Single swaps in a nanobody designed against a Bacillota protein

The target is the large polyvalent protein associated domain-containing protein from Bacillota, possibly just one domain of it.

Target sequence: MMELKIASRTCRDQTGEPRTFHYALTVDTVETDTFCCENYGVRVWEDHGEDETIPGITTSASRIDELMTLLVDNRVGPAGLRDVVEDWL

Starting nanobody (VHH), numbered sequentially along the chain: QVQLQESGGGLVQPGGSLRLSCAASGFTSIFDVMSWVRQAPGEGREWVSDIRRIDEKIFYADSVKGRFTIARDNVKNTLYLLMDSLKSDDTAVYYCARGKLNLRRLPPEYDHWGQGTQVTVSS

Computed backbone of the complex, before any changes:
Amino acid sequence: MMELKIASRTCRDQTGEPRTFHYALTVDTVETDTFCCENYGVRVWEDHGEDETIPGITTSASRIDELMTLLVDNRVGPAGLRDVVEDWL
Amino acid sequence: QVQLQESGGGLVQPGGSLRLSCAASGFTSIFDVMSWVRQAPGEGREWVSDIRRIDEKIFYADSVKGRFTIARDNVKNTLYLLMDSLKSDDTAVYYCARGKLNLRRLPPEYDHWGQGTQVTVSS
Repeated sequence: MMELKIASRTCRDQTGEPRTFHYALTVDTVETDTFCCENYGVRVWEDHGEDETIPGITTSASRIDELMTLLVDNRVGPAGLRDVVEDWL
Repeated sequence: QVQLQESGGGLVQPGGSLRLSCAASGFTSIFDVMSWVRQAPGEGREWVSDIRRIDEKIFYADSVKGRFTIARDNVKNTLYLLMDSLKSDDTAVYYCARGKLNLRRLPPEYDHWGQGTQVTVSS
């Protein structure tokens, strides 16, 4: 599994404390006798906090671009990641 | 698909200032690299400045460093070029352009262009 750091975003929680979330693309290679492709996933984590990875979401580069943009623009944290991905599918 | 529309050009005296705007519409990606490129009469296109959406890194051509500022308003999805201390050599059509950052293939190639806005620096 290869991991590529994409972005970091800071927001404030309900108590006004700053939270910084980090976003990465995960890449797994899927090979058969006849073809090779990549299966993309996401990782979202917080310094000194939760760390959530969902690998193998899609083999489509354009689909994972859409998902990553959604996650970063909405400051989706690790705790909400699975729900957001599940609803997006 | 991304659509780009520039505005804010005009006639200005040397030493003056202008702010150019580029409105983006349609889907935009955190992998976007947004740029200003200019073309003077009878010349090829000259790169002016880039901003990467992903990490907001900014790059300038040597000819504009210290005089021009690129900025992006992510809420309005708008790219700006703030031009100070304008010179006659800055006279050109200024284009907004978009490329996508491919972390495996660098540098990006621009795949979308606006129509351009004319900047004329003359007394």

All structures and effects on binding here are computed rather than measured, and they could be mistaken.

1. Swapping lysine 100 to valine, in the nanobody's CDR3, reduces predicted binding. The comparison is always with the reference, meaning the best design so far, which for now is the starting sequence. There, Lys100 forms a salt bridge with Asp65 on a target helix. Valine is short and uncharged, so it cannot replace that pairing, and the variant has no reliable placement on the target. Losing the charge partner for Asp65 is the likely cause. Lys100 stays.

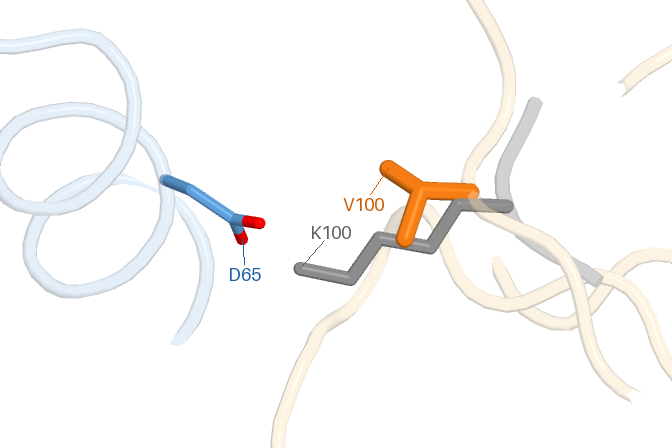
Lysine 100 to valine beside target Asp65, with the old side chain in gray, the new one in orange and the target's residues in blue. Only one of the repeated predictions is pictured each time, with dashes for its possible hydrogen bonds; only those that persist from model to model count as bonds in the text.

2. With arginine 53 to tyrosine, in CDR2, the variant ranks lower than the reference. Arg53 makes a salt bridge with target Asp73, farther along the helical stretch that carries Asp65. Tyrosine can donate a hydrogen bond, but it puts a rigid, neutral ring in place of a flexible, positive side chain. The modelled complex becomes uncertain, plausibly because this acidic spot needs an opposite charge, and the swap is dropped.

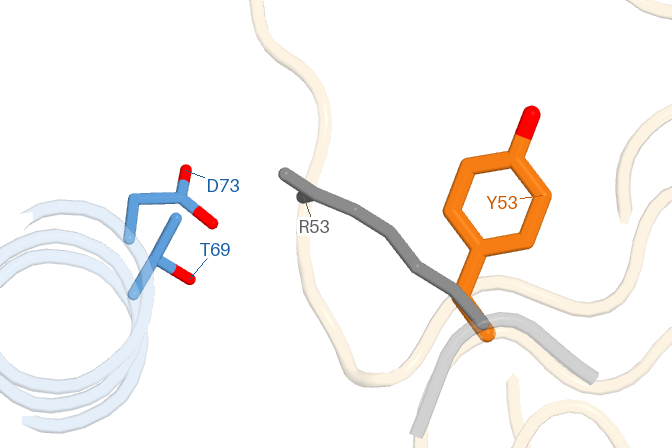
Arginine 53 to tyrosine near target Thr69 and Asp73, with the variant laid onto the reference's pose.

3. Changing leucine 103 to isoleucine, in CDR3, improves predicted binding. Leu103 only grazes target Leu4 and Ile6, and Ile103 has a similarly marginal contact with Leu4 alone. The two side chains are hydrophobic and equal in size, differing in where they branch. Branching closer to the backbone might alter how the loop sits, but the contacts do not explain the gain. The Ile103 variant becomes the reference.

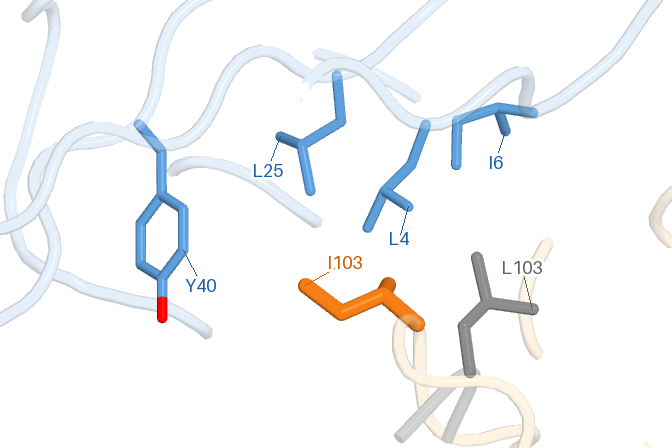
Leucine 103 to isoleucine, shown with target Leu4, Ile6, Leu25 and Tyr40.

4. The variant carrying serine 29 to leucine, in CDR1, is expected to be a much weaker binder. Ser29 hydrogen-bonds to target Asp65, the same carboxylate that the nanobody's Lys100 engages. Leucine has no hydroxyl and would put a larger, greasy group next to that charge. No dependable binding arrangement emerges, and either the missing bond or the added bulk could be responsible. Ser29 is kept.

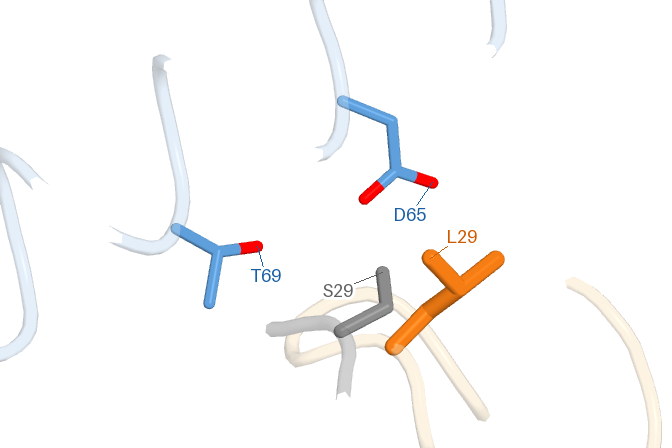
Serine 29 to leucine near target Asp65 and Thr69, superimposed on the reference's pose.

5. On swapping arginine 105 to leucine, in CDR3, predicted affinity rises. Arg105 has no consistent contact with the target, whereas Leu105 rests against Ile6 on a target strand. The effect also reaches the nanobody's Ile103, which gains packing against target Tyr40, Ala61 and Ile64. A reasonable reading is that a hydrophobic side chain suits this nonpolar surface better than a charged one and lets the loop settle where the strands meet the helix. Leu105 is carried forward, alongside Ile103, in the new reference.

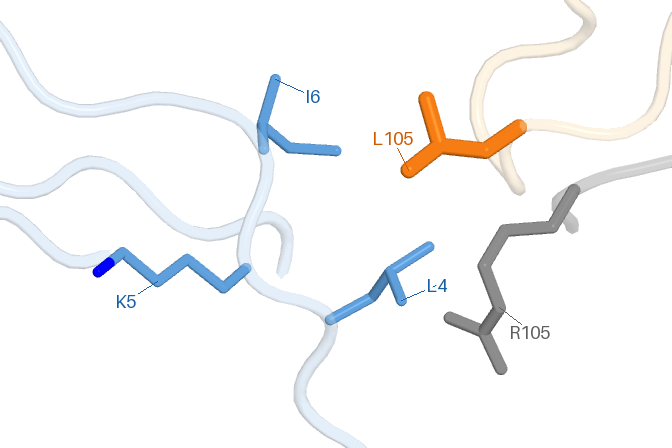
Arginine 105 to leucine, shown with target Leu4, Lys5 and Ile6.

6. Serine 29 to leucine, now made in the Leu105 background, ranks far lower than the reference. As in variant 4, the swap removes the hydroxyl that bonds to target Asp65, and the nanobody cannot be placed with any certainty. The added packing in CDR3 apparently does not compensate for disturbing this polar contact in CDR1. The reference keeps its serine.

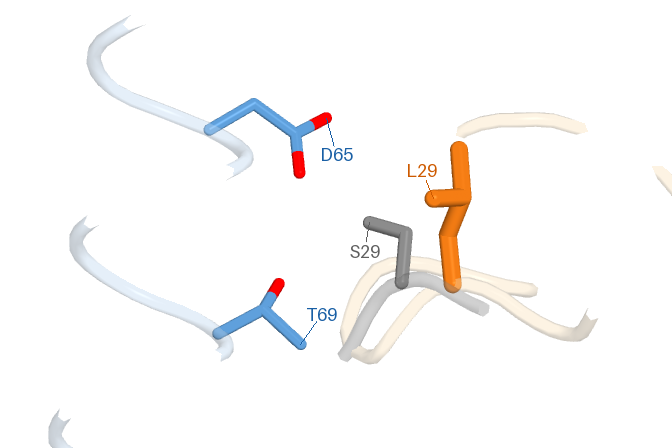
Serine 29 to leucine in the Leu105 background, overlaid on the reference's pose beside target Asp65 and Thr69.

7. With isoleucine 54 to tryptophan, in CDR2, the nanobody is predicted to bind more weakly. Ile54 lies against target Ile6 and makes a backbone hydrogen bond to target Arg9, and Trp54 keeps both interactions. The visible loss is elsewhere, as the nanobody's Ile103 no longer packs against target Ala61. The large indole may shift the nanobody enough to loosen the fit of CDR3, which is a reason to inspect the whole interface after any swap. Ile54 is retained.

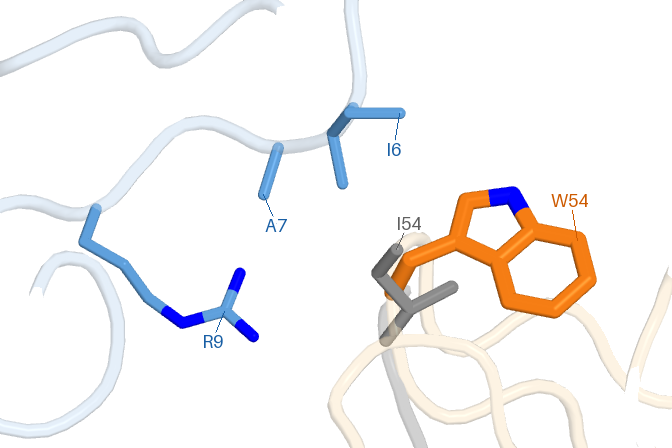
Isoleucine 54 to tryptophan, shown with target Ile6, Ala7 and Arg9.

8. Changing isoleucine 30 to threonine, in CDR1, makes predicted affinity fall sharply. Ile30 sits against Met68, Thr69 and Val72 on the target's helical face and also has a backbone hydrogen bond to Thr69. Threonine is branched in the same place, but it is smaller and more polar, and the variant finds no well-defined position on the target. Since threonine could in principle keep the backbone bond, the loss probably reflects poorer hydrophobic coverage of the helix. The swap is discarded.

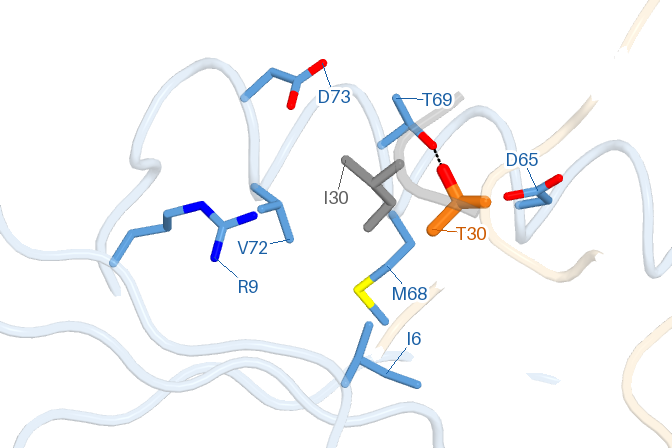
Isoleucine 30 to threonine among target residues including Met68, Thr69 and Val72.

9. Swapping isoleucine 54 to tyrosine greatly reduces predicted binding. The complex is too uncertain to say whether the packing against target Ile6 or the backbone bond to target Arg9 survives. Both aromatic replacements at this position do worse than isoleucine, which suggests that a compact aliphatic side chain fits best. Size alone cannot be the explanation, because the larger tryptophan costs less, and the contacts leave that difference unexplained. Ile54 remains.

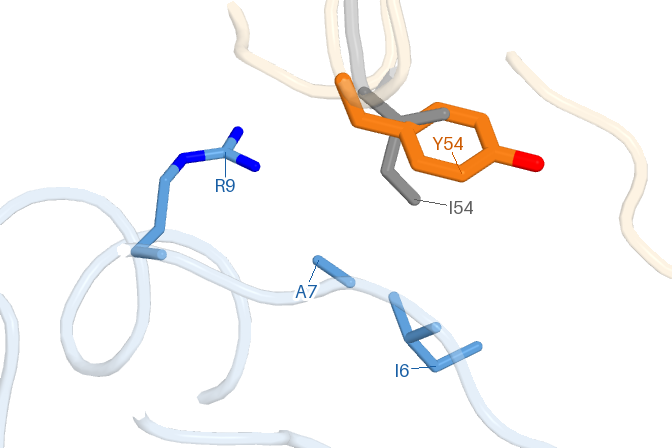
Isoleucine 54 to tyrosine, laid onto the reference's pose near target Ile6, Ala7 and Arg9.

10. The variant with arginine 104 to asparagine, in CDR3, is predicted to bind far more weakly. Arg104 forms a salt bridge with Glu38 on a target strand. Asparagine is polar but has neither the charge nor the reach of arginine, and no trustworthy complex is obtained. Because Arg104 lies between the nanobody's hydrophobic residues 103 and 105, its salt bridge may also help hold them against the target. The arginine is kept.

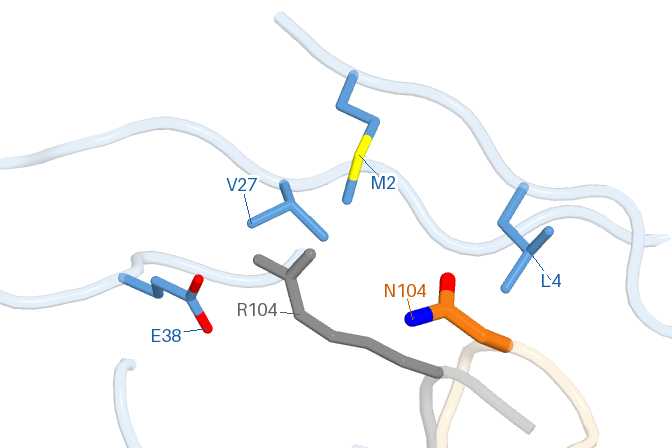
Arginine 104 to asparagine, shown with target Met2, Leu4, Val27 and Glu38.

11. After arginine 53 to proline, the design ranks much lower. The salt bridge to target Asp73 can no longer form, and the nanobody's position is unresolved. Proline also restricts the backbone and removes its amide hydrogen, so it could distort CDR2 right beside Ile54, another of the nanobody's contact residues. That would fit a steeper drop than tyrosine causes, although the two swaps are judged against different references. Arg53 stays in place.

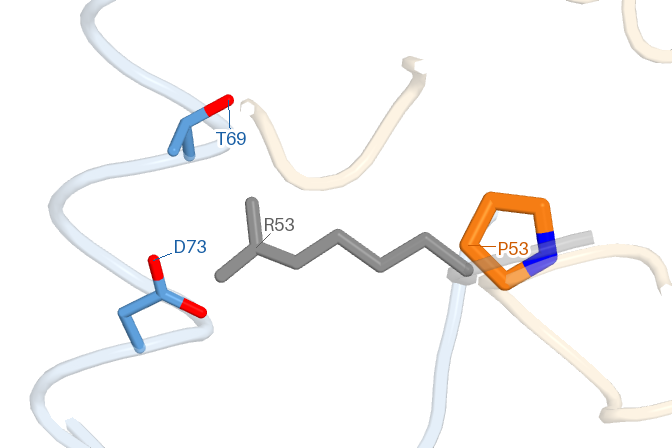
Arginine 53 to proline near target Thr69 and Asp73, superimposed on the reference's pose.

12. For serine 29 to glutamate, predicted affinity falls steeply. Serine offers a hydrogen bond to target Asp65, whereas glutamate would bring a second negative charge up to it. The variant has no convincing bound arrangement. Repulsion is a plausible contributor, but neutral leucine also does very poorly here, so the shared explanation is more likely that the site needs a small hydrogen-bond donor. The reference is unchanged.

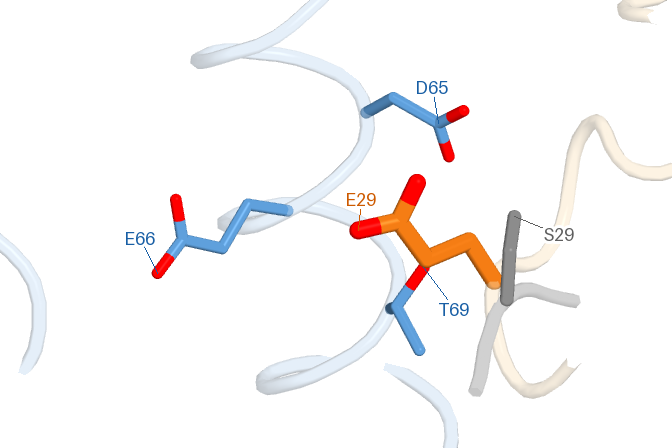
Serine 29 to glutamate, shown with target Asp65, Glu66 and Thr69.

13. Swapping threonine 28 to leucine, in CDR1, leaves predicted binding essentially unchanged. Thr28 only brushes target Thr69, and Leu28 does the same. Although it neighbours the sensitive Ser29 in the nanobody, this position seems to lie at the rim of the interface, where extra hydrophobic surface has little to bury itself against. With no clear gain, the reference keeps Thr28.

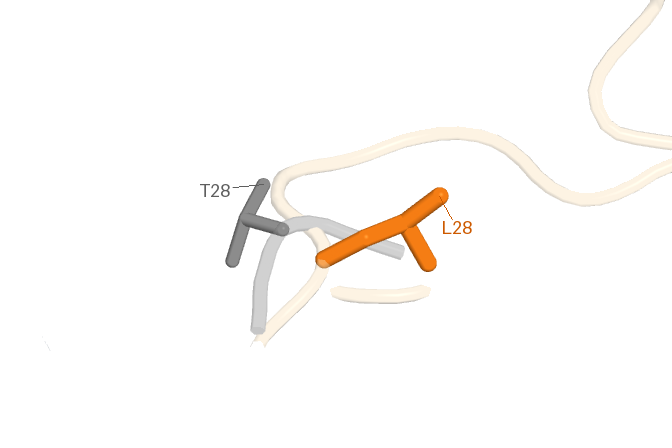
Threonine 28 to leucine, with no target residue close enough to be drawn.

14. With arginine 53 to lysine, the nanobody is expected to be a weaker binder. The positive charge is preserved, yet the salt bridge with target Asp73 gives way to glancing contacts with Asp73 and target Arg9. Arginine reaches a little farther, and its flat guanidinium group can offer a carboxylate paired hydrogen bonds. Taken with the tyrosine and proline variants, this suggests that the site depends on arginine's geometry as well as its charge. Arg53 is retained.

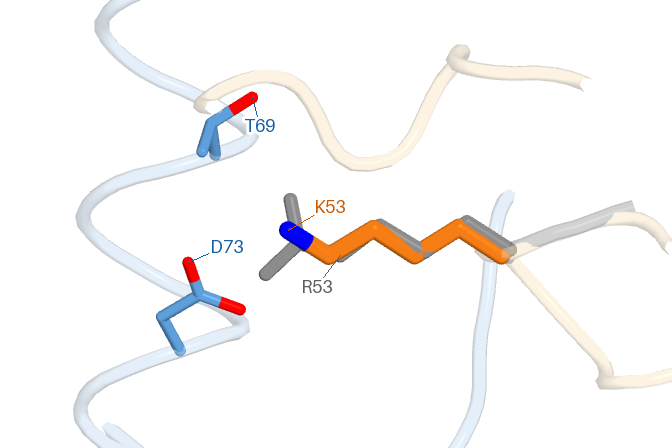
Arginine 53 to lysine beside target Thr69 and Asp73.

15. Changing phenylalanine 31 to tyrosine, in CDR1, strongly reduces predicted binding. In the reference, Phe31 nestles against target Ile6, Asp65 and Met68, spanning strand and helix. Tyrosine adds only a hydroxyl, yet the variant cannot be positioned reliably. The ring probably occupies a snug site where that hydroxyl would either clash or be buried without a suitable partner. Phe31 stays.

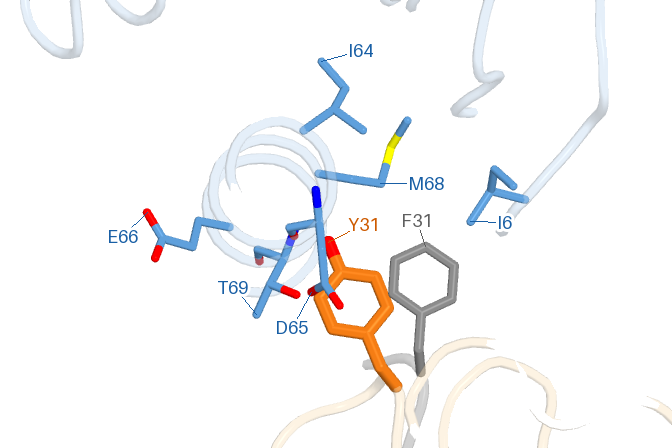
Phenylalanine 31 to tyrosine, overlaid on the reference's pose among target residues including Ile6, Ile64, Asp65 and Met68.

16. The variant carrying threonine 28 to serine ranks about level with the reference. Serine keeps the hydroxyl, drops the methyl group and has the same faint contact with target Thr69. Neither a larger nonpolar residue nor a smaller polar one makes much difference, which supports the idea that this side chain contributes little to the interface. The swap is not carried forward.

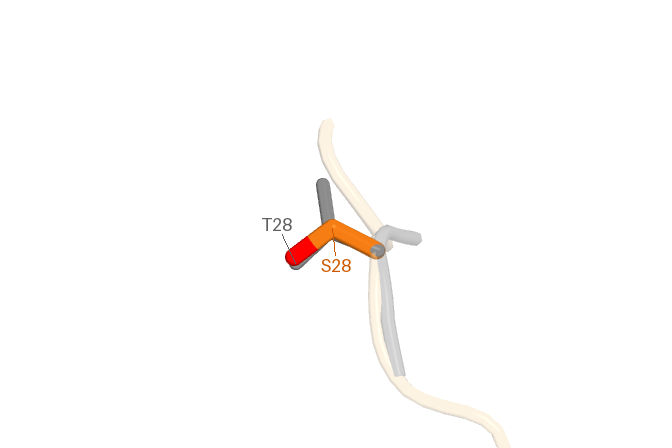
Threonine 28 to serine, with no target residue near enough to appear.

17. With isoleucine 103 to histidine, the nanobody is predicted to bind much more weakly. In the reference, Ile103 fits against target Leu25, Tyr40, Ala61 and Ile64, a largely hydrophobic patch built from strand and helix residues. Histidine's flat, polar ring is probably a poor match in both shape and chemistry, since burying its nitrogens is costly without hydrogen-bond partners. The prediction yields no settled complex, and histidine is not adopted.

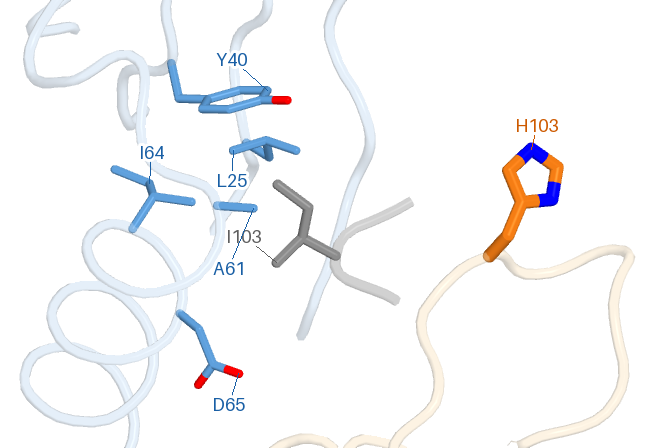
Isoleucine 103 to histidine, laid onto the reference's pose with target Leu25, Tyr40, Ala61, Ile64 and Asp65.

18. Swapping isoleucine 103 to leucine, which restores the starting residue, gives a variant predicted to bind more tightly. Leu103 contacts the same target residues as Ile103, namely Leu25, Tyr40, Ala61 and Ile64, so the contacts alone do not account for the gain. The order is the reverse of variant 3: isoleucine ranks higher when the nanobody has Arg105, and leucine when it has Leu105. Perhaps leucine's shape is the better fit only once the loop is seated against this patch. This variant becomes the reference.

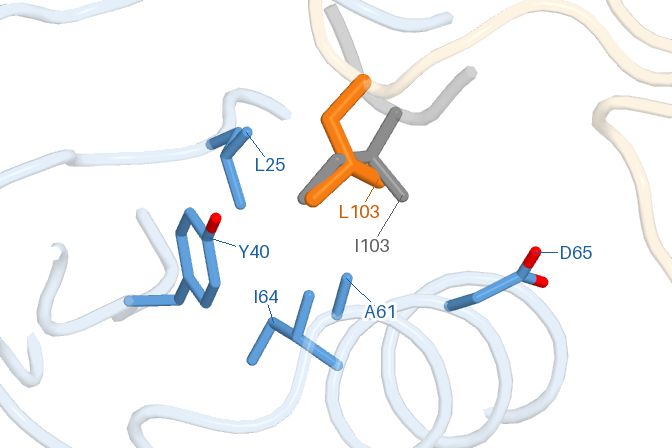
Isoleucine 103 to leucine, shown with target Leu25, Tyr40, Ala61, Ile64 and Asp65.

The best design overall is variant 18: QVQLQESGGGLVQPGGSLRLSCAASGFTSIFDVMSWVRQAPGEGREWVSDIRRIDEKIFYADSVKGRFTIARDNVKNTLYLLMDSLKSDDTAVYYCARGKLNLRLLPPEYDHWGQGTQVTVSS

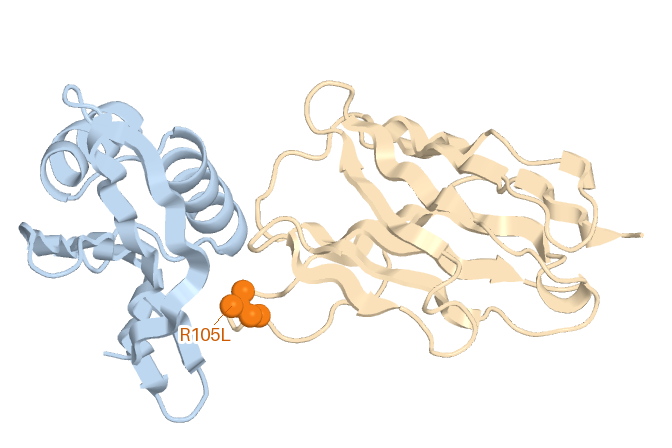
The whole final complex, with the target in pale blue, the nanobody in pale orange and the side chain changed by arginine 105 to leucine as orange spheres.

This design ranks far higher than the start, and its interface is predicted with moderate confidence. The two accepted swaps at position 103 cancel, so arginine 105 to leucine is the only net difference and accounts for the overall gain. The reversal at 103 shows why a choice between similar side chains is worth retesting after a nearby residue changes.

For this target, the predictions favor a binder that covers the nonpolar surface across its strands and helix with closely fitting hydrophobic side chains. In CDR3, that means Leu103 against target Leu25, Tyr40, Ala61 and Ile64, together with Leu105 against target Ile6. The nanobody's Ile54 and Phe31 also converge on Ile6, with Phe31 extending to target Asp65 and Met68, while its Ile30 covers target Met68, Thr69 and Val72. Backbone hydrogen bonds link Ile30 to target Thr69 and Ile54 to target Arg9.

Around that packing, the predictions favor specific partners for the target's acidic residues. Target Asp65 takes a hydrogen bond from the small Ser29 and a salt bridge from Lys100. Target Asp73 pairs with Arg53, where even lysine falls short, and target Glu38 pairs with Arg104, which also leans on target Leu4.

The changes to avoid in the nanobody are removing those positive charges, adding bulk or negative charge at 29, placing tryptophan or tyrosine at 54, and putting more polar or charged side chains at 30, 31, 103 or 105. Position 28 tolerates both leucine and serine, but neither is predicted to improve binding.